Target, a gammaproteobacterial 30S ribosomal protein S5 alanine N-acetyltransferase: MNTDGKITLDFYSKAFLDASWKWLNDTEIKKLVSAGSFTKEQQLDFYSSLSSREDYRIWGLSFDGVPIGVVGLKGISGHSAEYFGYIGEKAYWNKGLSKNIFESLESKLEVMQINKIWLKVSNENLRAIAAYQKNKFEIVSSSSCELIMERYFEF

Starting design, an 86-residue minibinder: ESKLDRLIRFFNAIIAAMKEFGFSEKSSSKVYAFSLKALKEHDEDTTDAQVTGRQERALRLAAKGAKADGISPAEVVRRVRAIAAQ

The two are predicted to dock like this:
């Protein structure tokens, strides 16, 4: 695949909500992101609550304007937050996009004055761990099934 | 398939085999730590020979762990290669 396309973090519109229903009902993706089960009613409640939340932000991940995934921050407190994200469109897996994704996120973090993000990742998900390592995340703790990784940003 | 994909696929095969044979946590942890280090060191300049060498080092660590745990090293190696060929 030619990598000339552009990654953007877009407003989390209803189009991304609808796409995420498809993505998170895929068994492989659901397992990789440790997604729980939820109803469409719960998803709609989530969506309508977004404008009032200050501890949670979510964006649509796009490649050349095409929705391909989700990126977000939760537990925003002080200058730190928990990162989550995934590429839902499998055609875009293994294309080296993670660097561009985190570069786009860095701009959002600067505006929000967040200089540290951390994440949980299954210790069996070597692909994700390698991508995070390439993006300057360091392992800071582990449990029997998960790693905690974090990255500091300079602004 | 990229060189990084080849490393990941092979390390996954080793991890799967270690689970099937019931390796101790001590033996598994050594192989896992090596795998993470190899993935961290991987870059665009990594050669095919280096990829093969890192795969072989991980496999030797698994074989050593098998011996320490009373598991047949030969059976582990055979199983890893069978999984990796899928």
């Amino acid at each position: 695949m030619n990598t000339d396309g552009k990654i953007t973090l877009d407003f989390y519109s209803k189009a991304f909500l609808d796409a995420s229903w498809k993505w998170l009902n895929d068994t492989e993706i659901k397992k990789l992101v440790s997604a729980g089960s939820f109803t469409k009613e719960q998803q709609l409640d989530f969506y309508s609550s977004l404008s009032s939340r200050e501890d949670y932000r979510i964006w649509g991940l796009s490649f050349d304007g095409v929705p391909i995934g989700v990126v977000g921050l939760k537990g925003i407190s002080g200058h730190s937050a928990e990162y989550f994200g995934y590429i839902g469109e499998k055609a875009y897996w293994n294309k080296g996009l993670s660097k561009n994704i985190f570069e786009s996120l860095e701009s959002k973090l600067e505006v929000m004055q967040i200089n540290k993000i951390w994440l949980k990742v299954s210790n069996e998900n070597l692909r994700a761990i390698a991508a995070y390592q390439k993006n300057k995340f360091e392992i800071v703790s582990s449990s029997s099934c998960e790693l905690i990784m974090e990255r500091y940003f300079e602004f | 398939e990229s060189k990084l994909d080849r490393l990941i696929r092979f390390f996954n095969a080793i991890i799967a085999a270690m689970k099937e044979f019931g390796f101790s946590e001590k033996s598994s942890s050594k192989v896992y730590a090596f795998s993470l280090k190899a993935l961290k060191e991987h870059d665009e300049d990594t050669t095919d020979a280096q990829v093969t060498g890192r795969q072989e080092r991980a496999l030797r660590l698994a074989a050593k762990g098998a011996k320490a745990d009373g598991i047949s090293p030969a059976e582990v190696v055979r199983r890893v290669r069978a999984i990796a060929a899928q």

The site centres on a target helix bearing nonpolar L126, I129 and A130, flanked by R127, Q133 and K134 and preceded by a loop containing N123 and E124. From binder helix 1, D5 and K19 form salt bridges with target R127 and E124, while I8 and I15 rest against R127 and L126, respectively. From helix 2, Y32 hydrogen-bonds to the backbone of target N123, L39 covers L126 and A130, and K40 lies against Q133. Binder L39 and the loop residue H42 also make backbone hydrogen bonds to target K134.

None of these binders has been made or assayed, so all structures and binding effects are predictions. Each trial mutates the parent sequence, meaning the best design so far, and is compared with it.

## Trial 1: Y32R

Y32R, in helix 2, ranks worse. Arginine still leans on target N123 but lacks the tyrosine's hydrogen bond to its backbone. That loss probably outweighs the contacts gained elsewhere with target E124, I129 and S144.

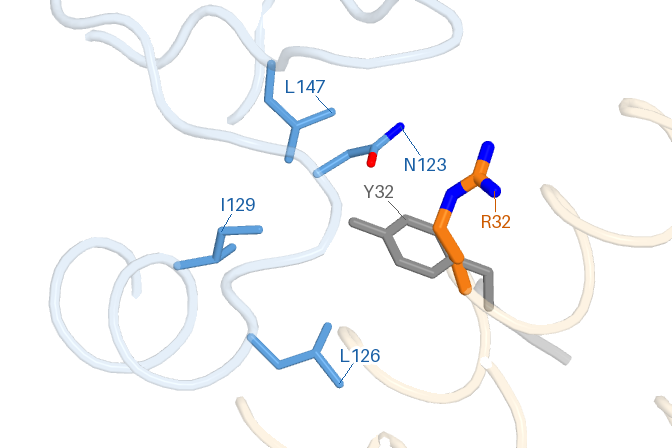
Y32R beside target N123, L126, I129 and L147, with the old side chain gray, the new one orange and target residues blue. These views use one predicted model apiece and draw its polar contacts as dashes; the text goes by what most predictions agree on, which may be fewer bonds.

## Trial 2: L39F and H42Q

With L39F in helix 2 and H42Q in the following loop, predicted binding is far weaker. Both original residues hydrogen-bond to target K134, and L39 also covers L126 and A130. The variant cannot be placed reliably on the target. Phenylalanine may be too bulky here, but either mutation could be responsible.

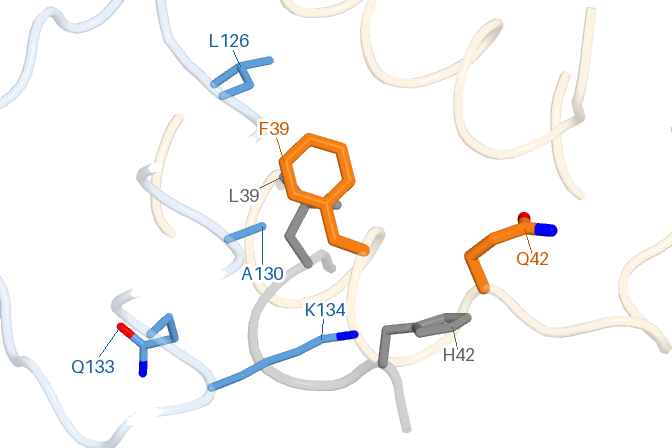
L39F and H42Q near target L126, A130, Q133 and K134.

## Trial 3: D5T and I15V

The helix 1 pair D5T and I15V is expected to hurt greatly. Threonine lacks the charge that pairs D5 with target R127, and valine offers target L126 less nonpolar surface than isoleucine. Either loss could matter, and there is no dependable model of the complex to inspect.

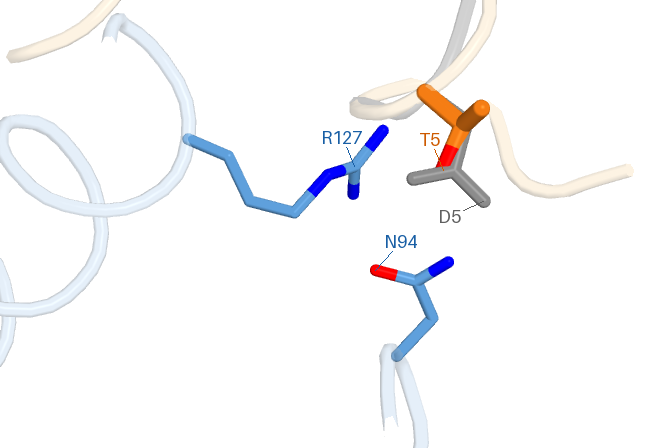
D5T laid onto the parent's pose, near target N94 and R127.

## Trial 4: L4F

L4F, in helix 1, is predicted to strengthen binding. Leucine has no consistent contact with the target, whereas the larger ring reaches A130. Binder I8 and Y32 also gain contact with target L126, and binder L36 with I129, so the benefit may come from a closer fit overall more than from the ring itself. L4F joins the parent sequence.

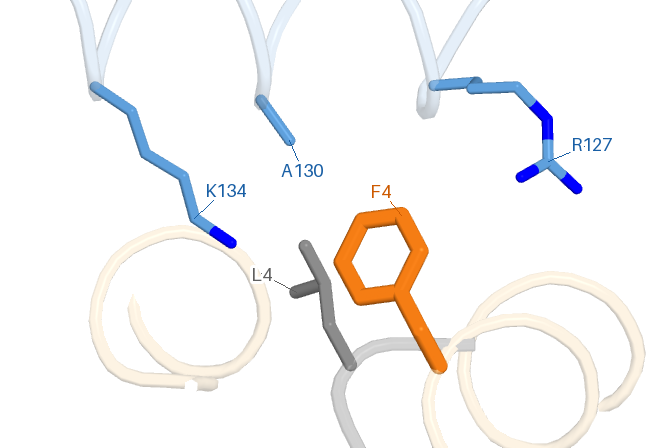
L4F beside target R127, A130 and K134.

## Trial 5: D5Y

D5Y, in helix 1, ranks far worse. A bulky neutral ring replaces the carboxylate paired with target R127, and the binding mode becomes uncertain. Losing the salt bridge is a plausible cause, as is crowding.

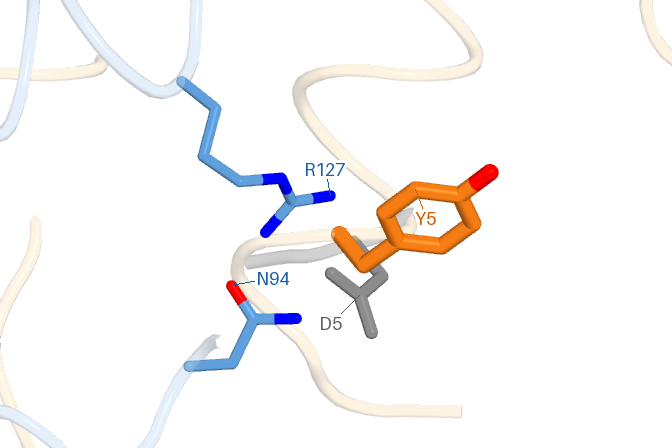
D5Y overlaid on the parent's pose, with target N94 and R127.

## Trial 6: F4R and K40R

Together, F4R in helix 1 and K40R in helix 2 are predicted to weaken binding sharply. The parent residues meet target A130 and Q133, respectively, but the variant has no trustworthy placement. Arginine at position 4 might be repelled by target R127 and K134, although its effect is not isolated.

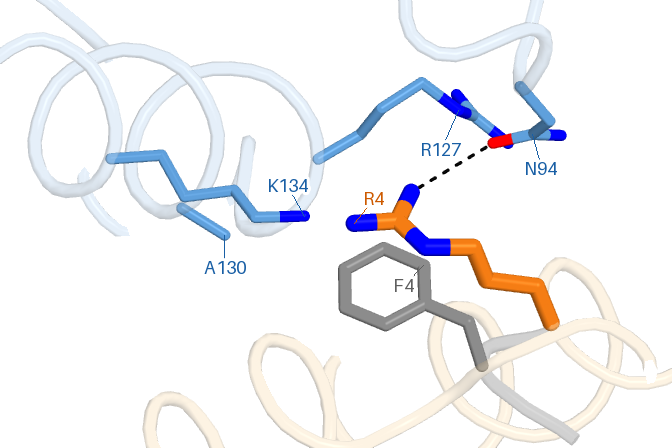
F4R near target N94, R127, A130 and K134.

## Trial 7: D5E and L39H

Predicted binding is much weaker with D5E in helix 1 and L39H in helix 2. Glutamate keeps the charge facing target R127 but holds it farther out, while histidine brings a polar ring to where leucine meets target L126. Either could spoil the fit, and the new contacts are too uncertain to say which.

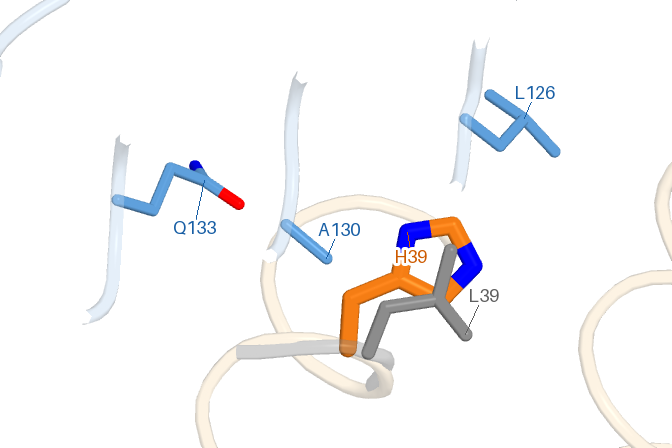
L39H laid onto the parent's pose, beside target L126, A130 and Q133.

## Trial 8: I8V

I8V, in helix 1, is expected to hurt. Isoleucine sits snugly against target L126 and R127, whereas valine, one carbon smaller, only grazes them. Binder F4 gains contact with R127, apparently without making up for the lost reach.

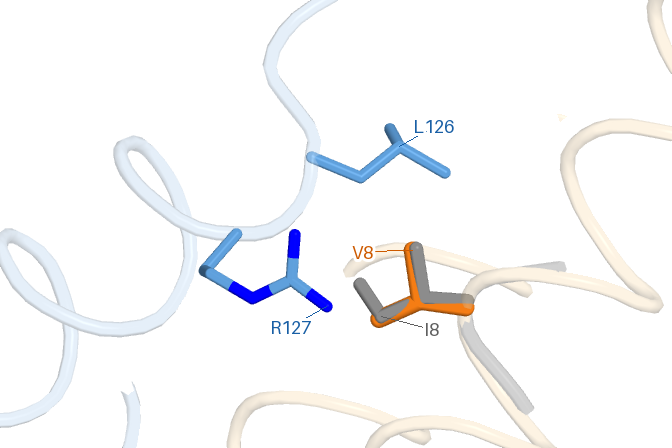
I8V next to target L126 and R127.

## Trial 9: I8Y and Y32S

Combining I8Y in helix 1 with Y32S in helix 2 ranks far worse. No clear bound arrangement emerges. Tyrosine may crowd the space I8 fills beside target L126 and R127, and serine is probably too short to reproduce Y32's hydrogen bond to target N123. The two effects cannot be separated.

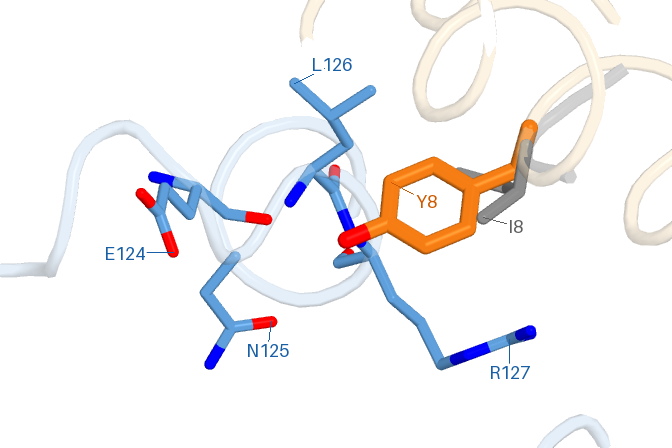
I8Y overlaid on the parent's pose, near target E124, N125, L126 and R127.

## Trial 10: Y32H and L36I

Y32H and L36I, both in helix 2, are predicted to weaken binding. Histidine only brushes target N123 and E124, giving up the tyrosine's hydrogen bond and its contact with L126. Isoleucine preserves the contact with target I129, and helix 1 gains packing against E124 and L126. The visible losses are at position 32, though neither mutation is tested alone.

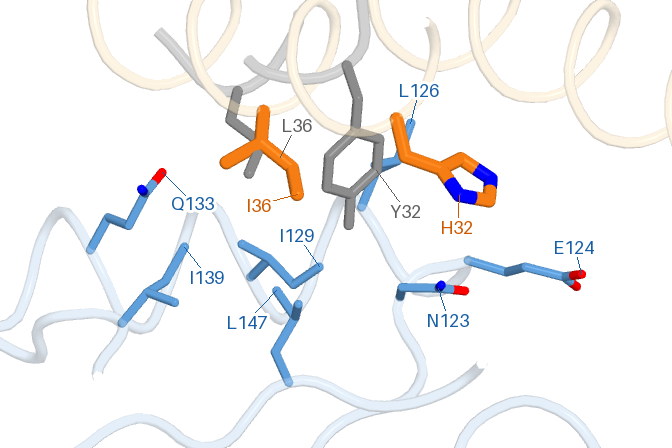
Y32H and L36I among target residues including N123, E124, L126 and I129.

## Trial 11: N12D and L39E

N12D in helix 1 and L39E in helix 2 are expected to hurt severely. In the parent, N12 lightly touches target E124 and L126, and L39 presses against L126. The variant's placement is unreliable, but the aspartate might repel E124, and the glutamate would be costly to bury against a nonpolar surface.

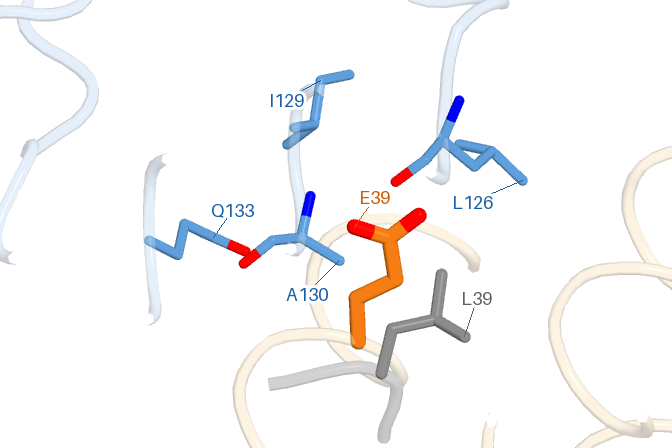
L39E near target L126, I129, A130 and Q133.

## Trial 12: F11L and K40R

With F11L in helix 1 and K40R in helix 2, the design ranks worse. Position 11 has only marginal contact with target L126 before and after. Lysine lies against target Q133, whereas arginine merely skims Q133 and K134. Binder L36 also loses target I129, while Y32 gains L147 and L39 gains A130. These mixed shifts single out neither mutation.

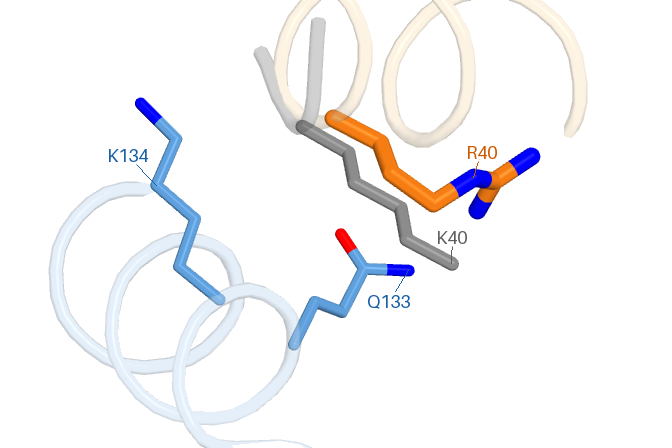
K40R beside target Q133 and K134.

## Trial 13: K40G and H42Q

K40G in helix 2 and H42Q in the adjoining loop make predicted binding far weaker. Glycine removes the side chain that meets target Q133 and tends to destabilize helices. Glutamine could in principle keep H42's backbone hydrogen bond to target K134, but might reshape the loop. With no reliable structure for the complex, both explanations remain tentative.

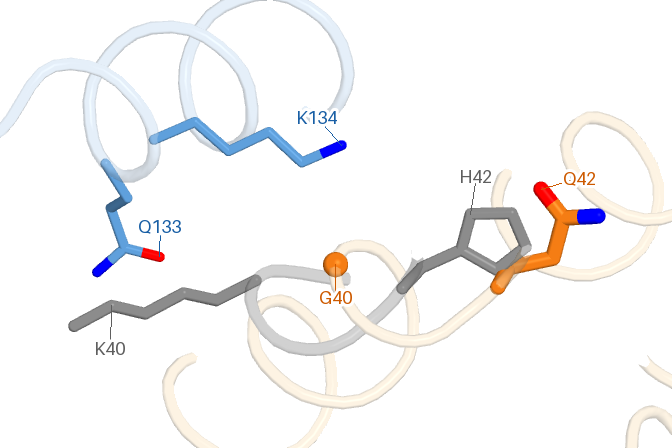
K40G and H42Q near target Q133 and K134.

## Trial 14: Y32R and L36Y

Y32R and L36Y, both in helix 2, are predicted to strengthen binding. R32 stays against target N123 but gives up the hydrogen bond to its backbone and the contact with L126. Y36 now supplies both, keeps the leucine's contact with I129, and extends to the target's strand residues I139 and L147. In helix 1, F11 settles against target L126, and I15 and K19 against E124.

Tyrosine suits this spot because its ring can cover nonpolar side chains while its hydroxyl reaches the backbone. Since Y32R alone ranks worse in trial 1, Y36 plausibly compensates for it, but L36Y is not tried alone and the gain belongs to the pair. Both join L4F in the parent sequence.

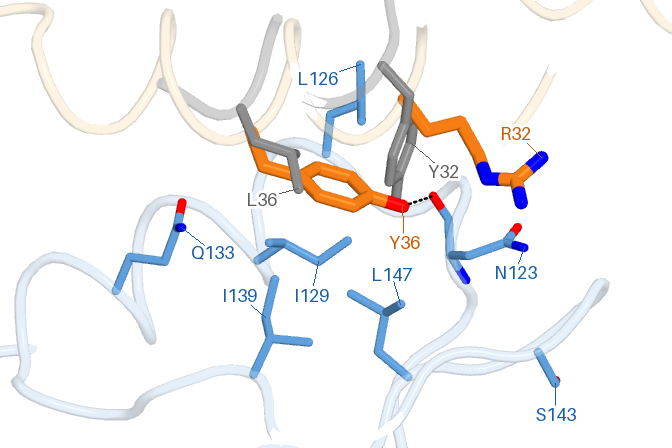
Y32R and L36Y among target residues including N123, L126, I129, I139 and L147.

## Trial 15: L39Y

L39Y, in helix 2, ranks far worse. Leucine fits against target L126 and A130, whereas the tyrosine variant finds no well-defined position. This single mutation suggests little room for a large or polar side chain, in keeping with the paired trials containing L39F, L39H and L39E.

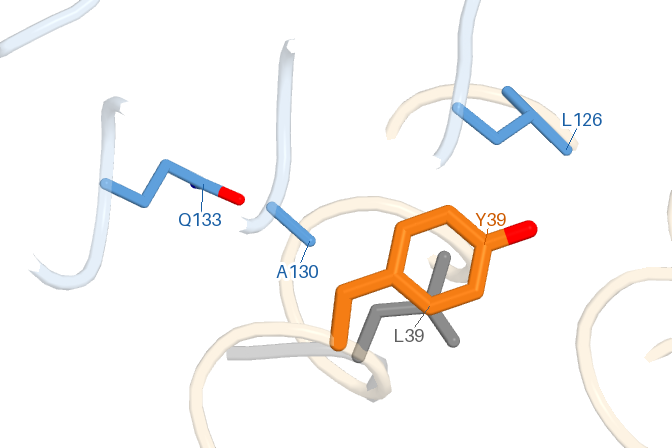
L39Y beside target L126, A130 and Q133.

## Trial 16: I8N and R32Q

Predicted binding is much weaker after I8N in helix 1 and R32Q in helix 2. Asparagine puts a polar amide where isoleucine meets target L126 and R127, and glutamine shortens the side chain resting on target N123. Lost nonpolar packing would agree with I8V, but the new contacts are uncertain and R32Q may contribute.

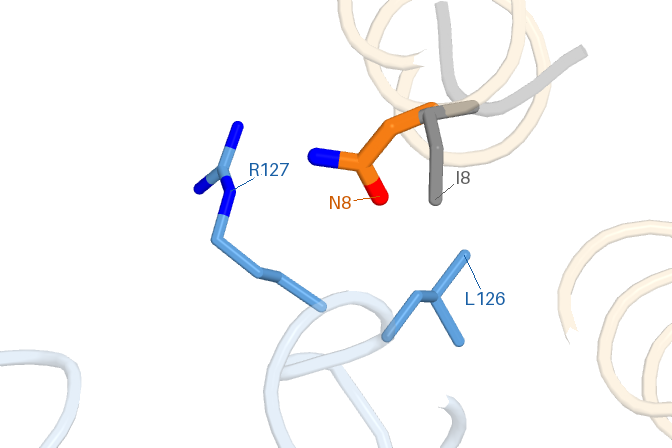
I8N next to target L126 and R127.

## Trial 17: F4L

F4L, restoring the original helix 1 residue, ranks about the same. Position 4 loses target A130 and binder I8 loses L126, while binder Y36 gains a backbone hydrogen bond to target Q133. The ring therefore seems to matter less with R32 and Y36 present. The parent sequence keeps F4.

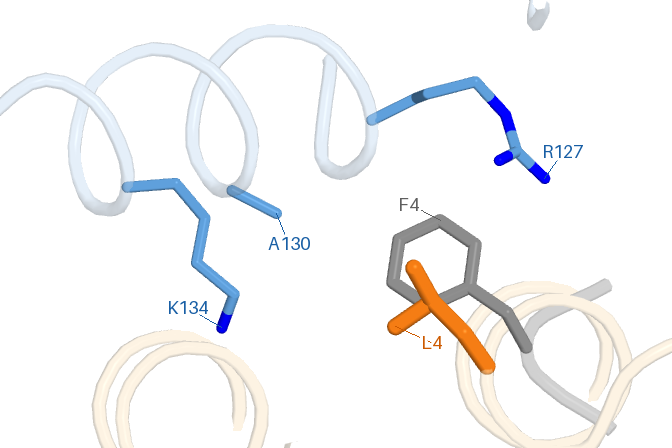
F4L near target R127, A130 and K134.

## Trial 18: S35A

S35A, in helix 2, leaves predicted binding essentially unchanged. Serine only just reaches target L126 and alanine makes no consistent contact, suggesting that the hydroxyl contributes little. The parent sequence keeps S35.

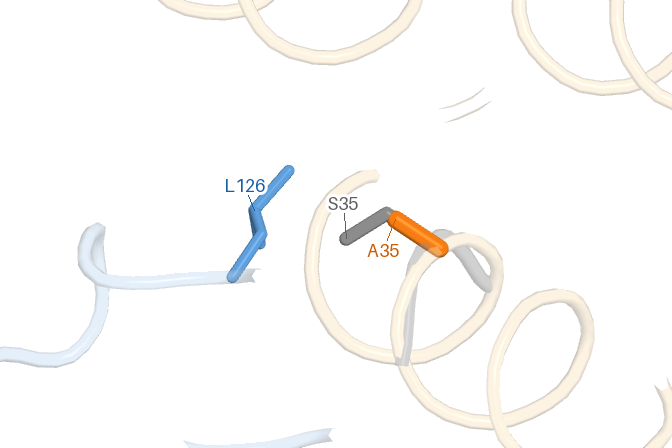
S35A beside target L126.

## The final design

The best design carries L4F, Y32R and L36Y. It ranks far better than the starting design, and its interface is predicted with confidence.

Final sequence: ESKFDRLIRFFNAIIAAMKEFGFSEKSSSKVRAFSYKALKEHDEDTTDAQVTGRQERALRLAAKGAKADGISPAEVVRRVRAIAAQ

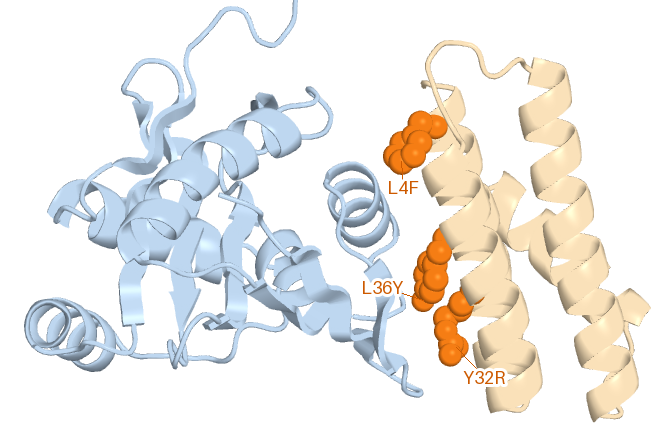
The whole final complex, with the target pale blue, the binder pale orange and side chains that differ from the start as orange spheres.

## What the target wants

The predictions favor a fitted nonpolar surface over target L126, I129 and A130, with polar contacts around it. Binder I8 and L39 are central, supported by F11 and I15. Both positions appear to need a medium-sized aliphatic side chain, since valine ranks worse at 8 and tyrosine far worse at 39. Phenylalanine at 4 reaches target A130, though its predicted benefit depends on the rest of the sequence.

They also favor a helix 2 tyrosine that hydrogen-bonds to the backbone of target N123. The best arrangement has it at 36, alongside R32, where it also covers target I139 and L147. Around the edge, the favored design keeps acidic D5 opposite target R127, basic K19 opposite E124 (a pairing never varied), K40 against Q133 and H42 at K134.

The predictions argue against shrinking I8, placing bulky or polar residues at 39, replacing D5, or removing Y32 without another partner for the N123 backbone. Arginine at 4 and substitutions at 40 and 42 also look unfavorable, although that evidence comes only from paired mutations.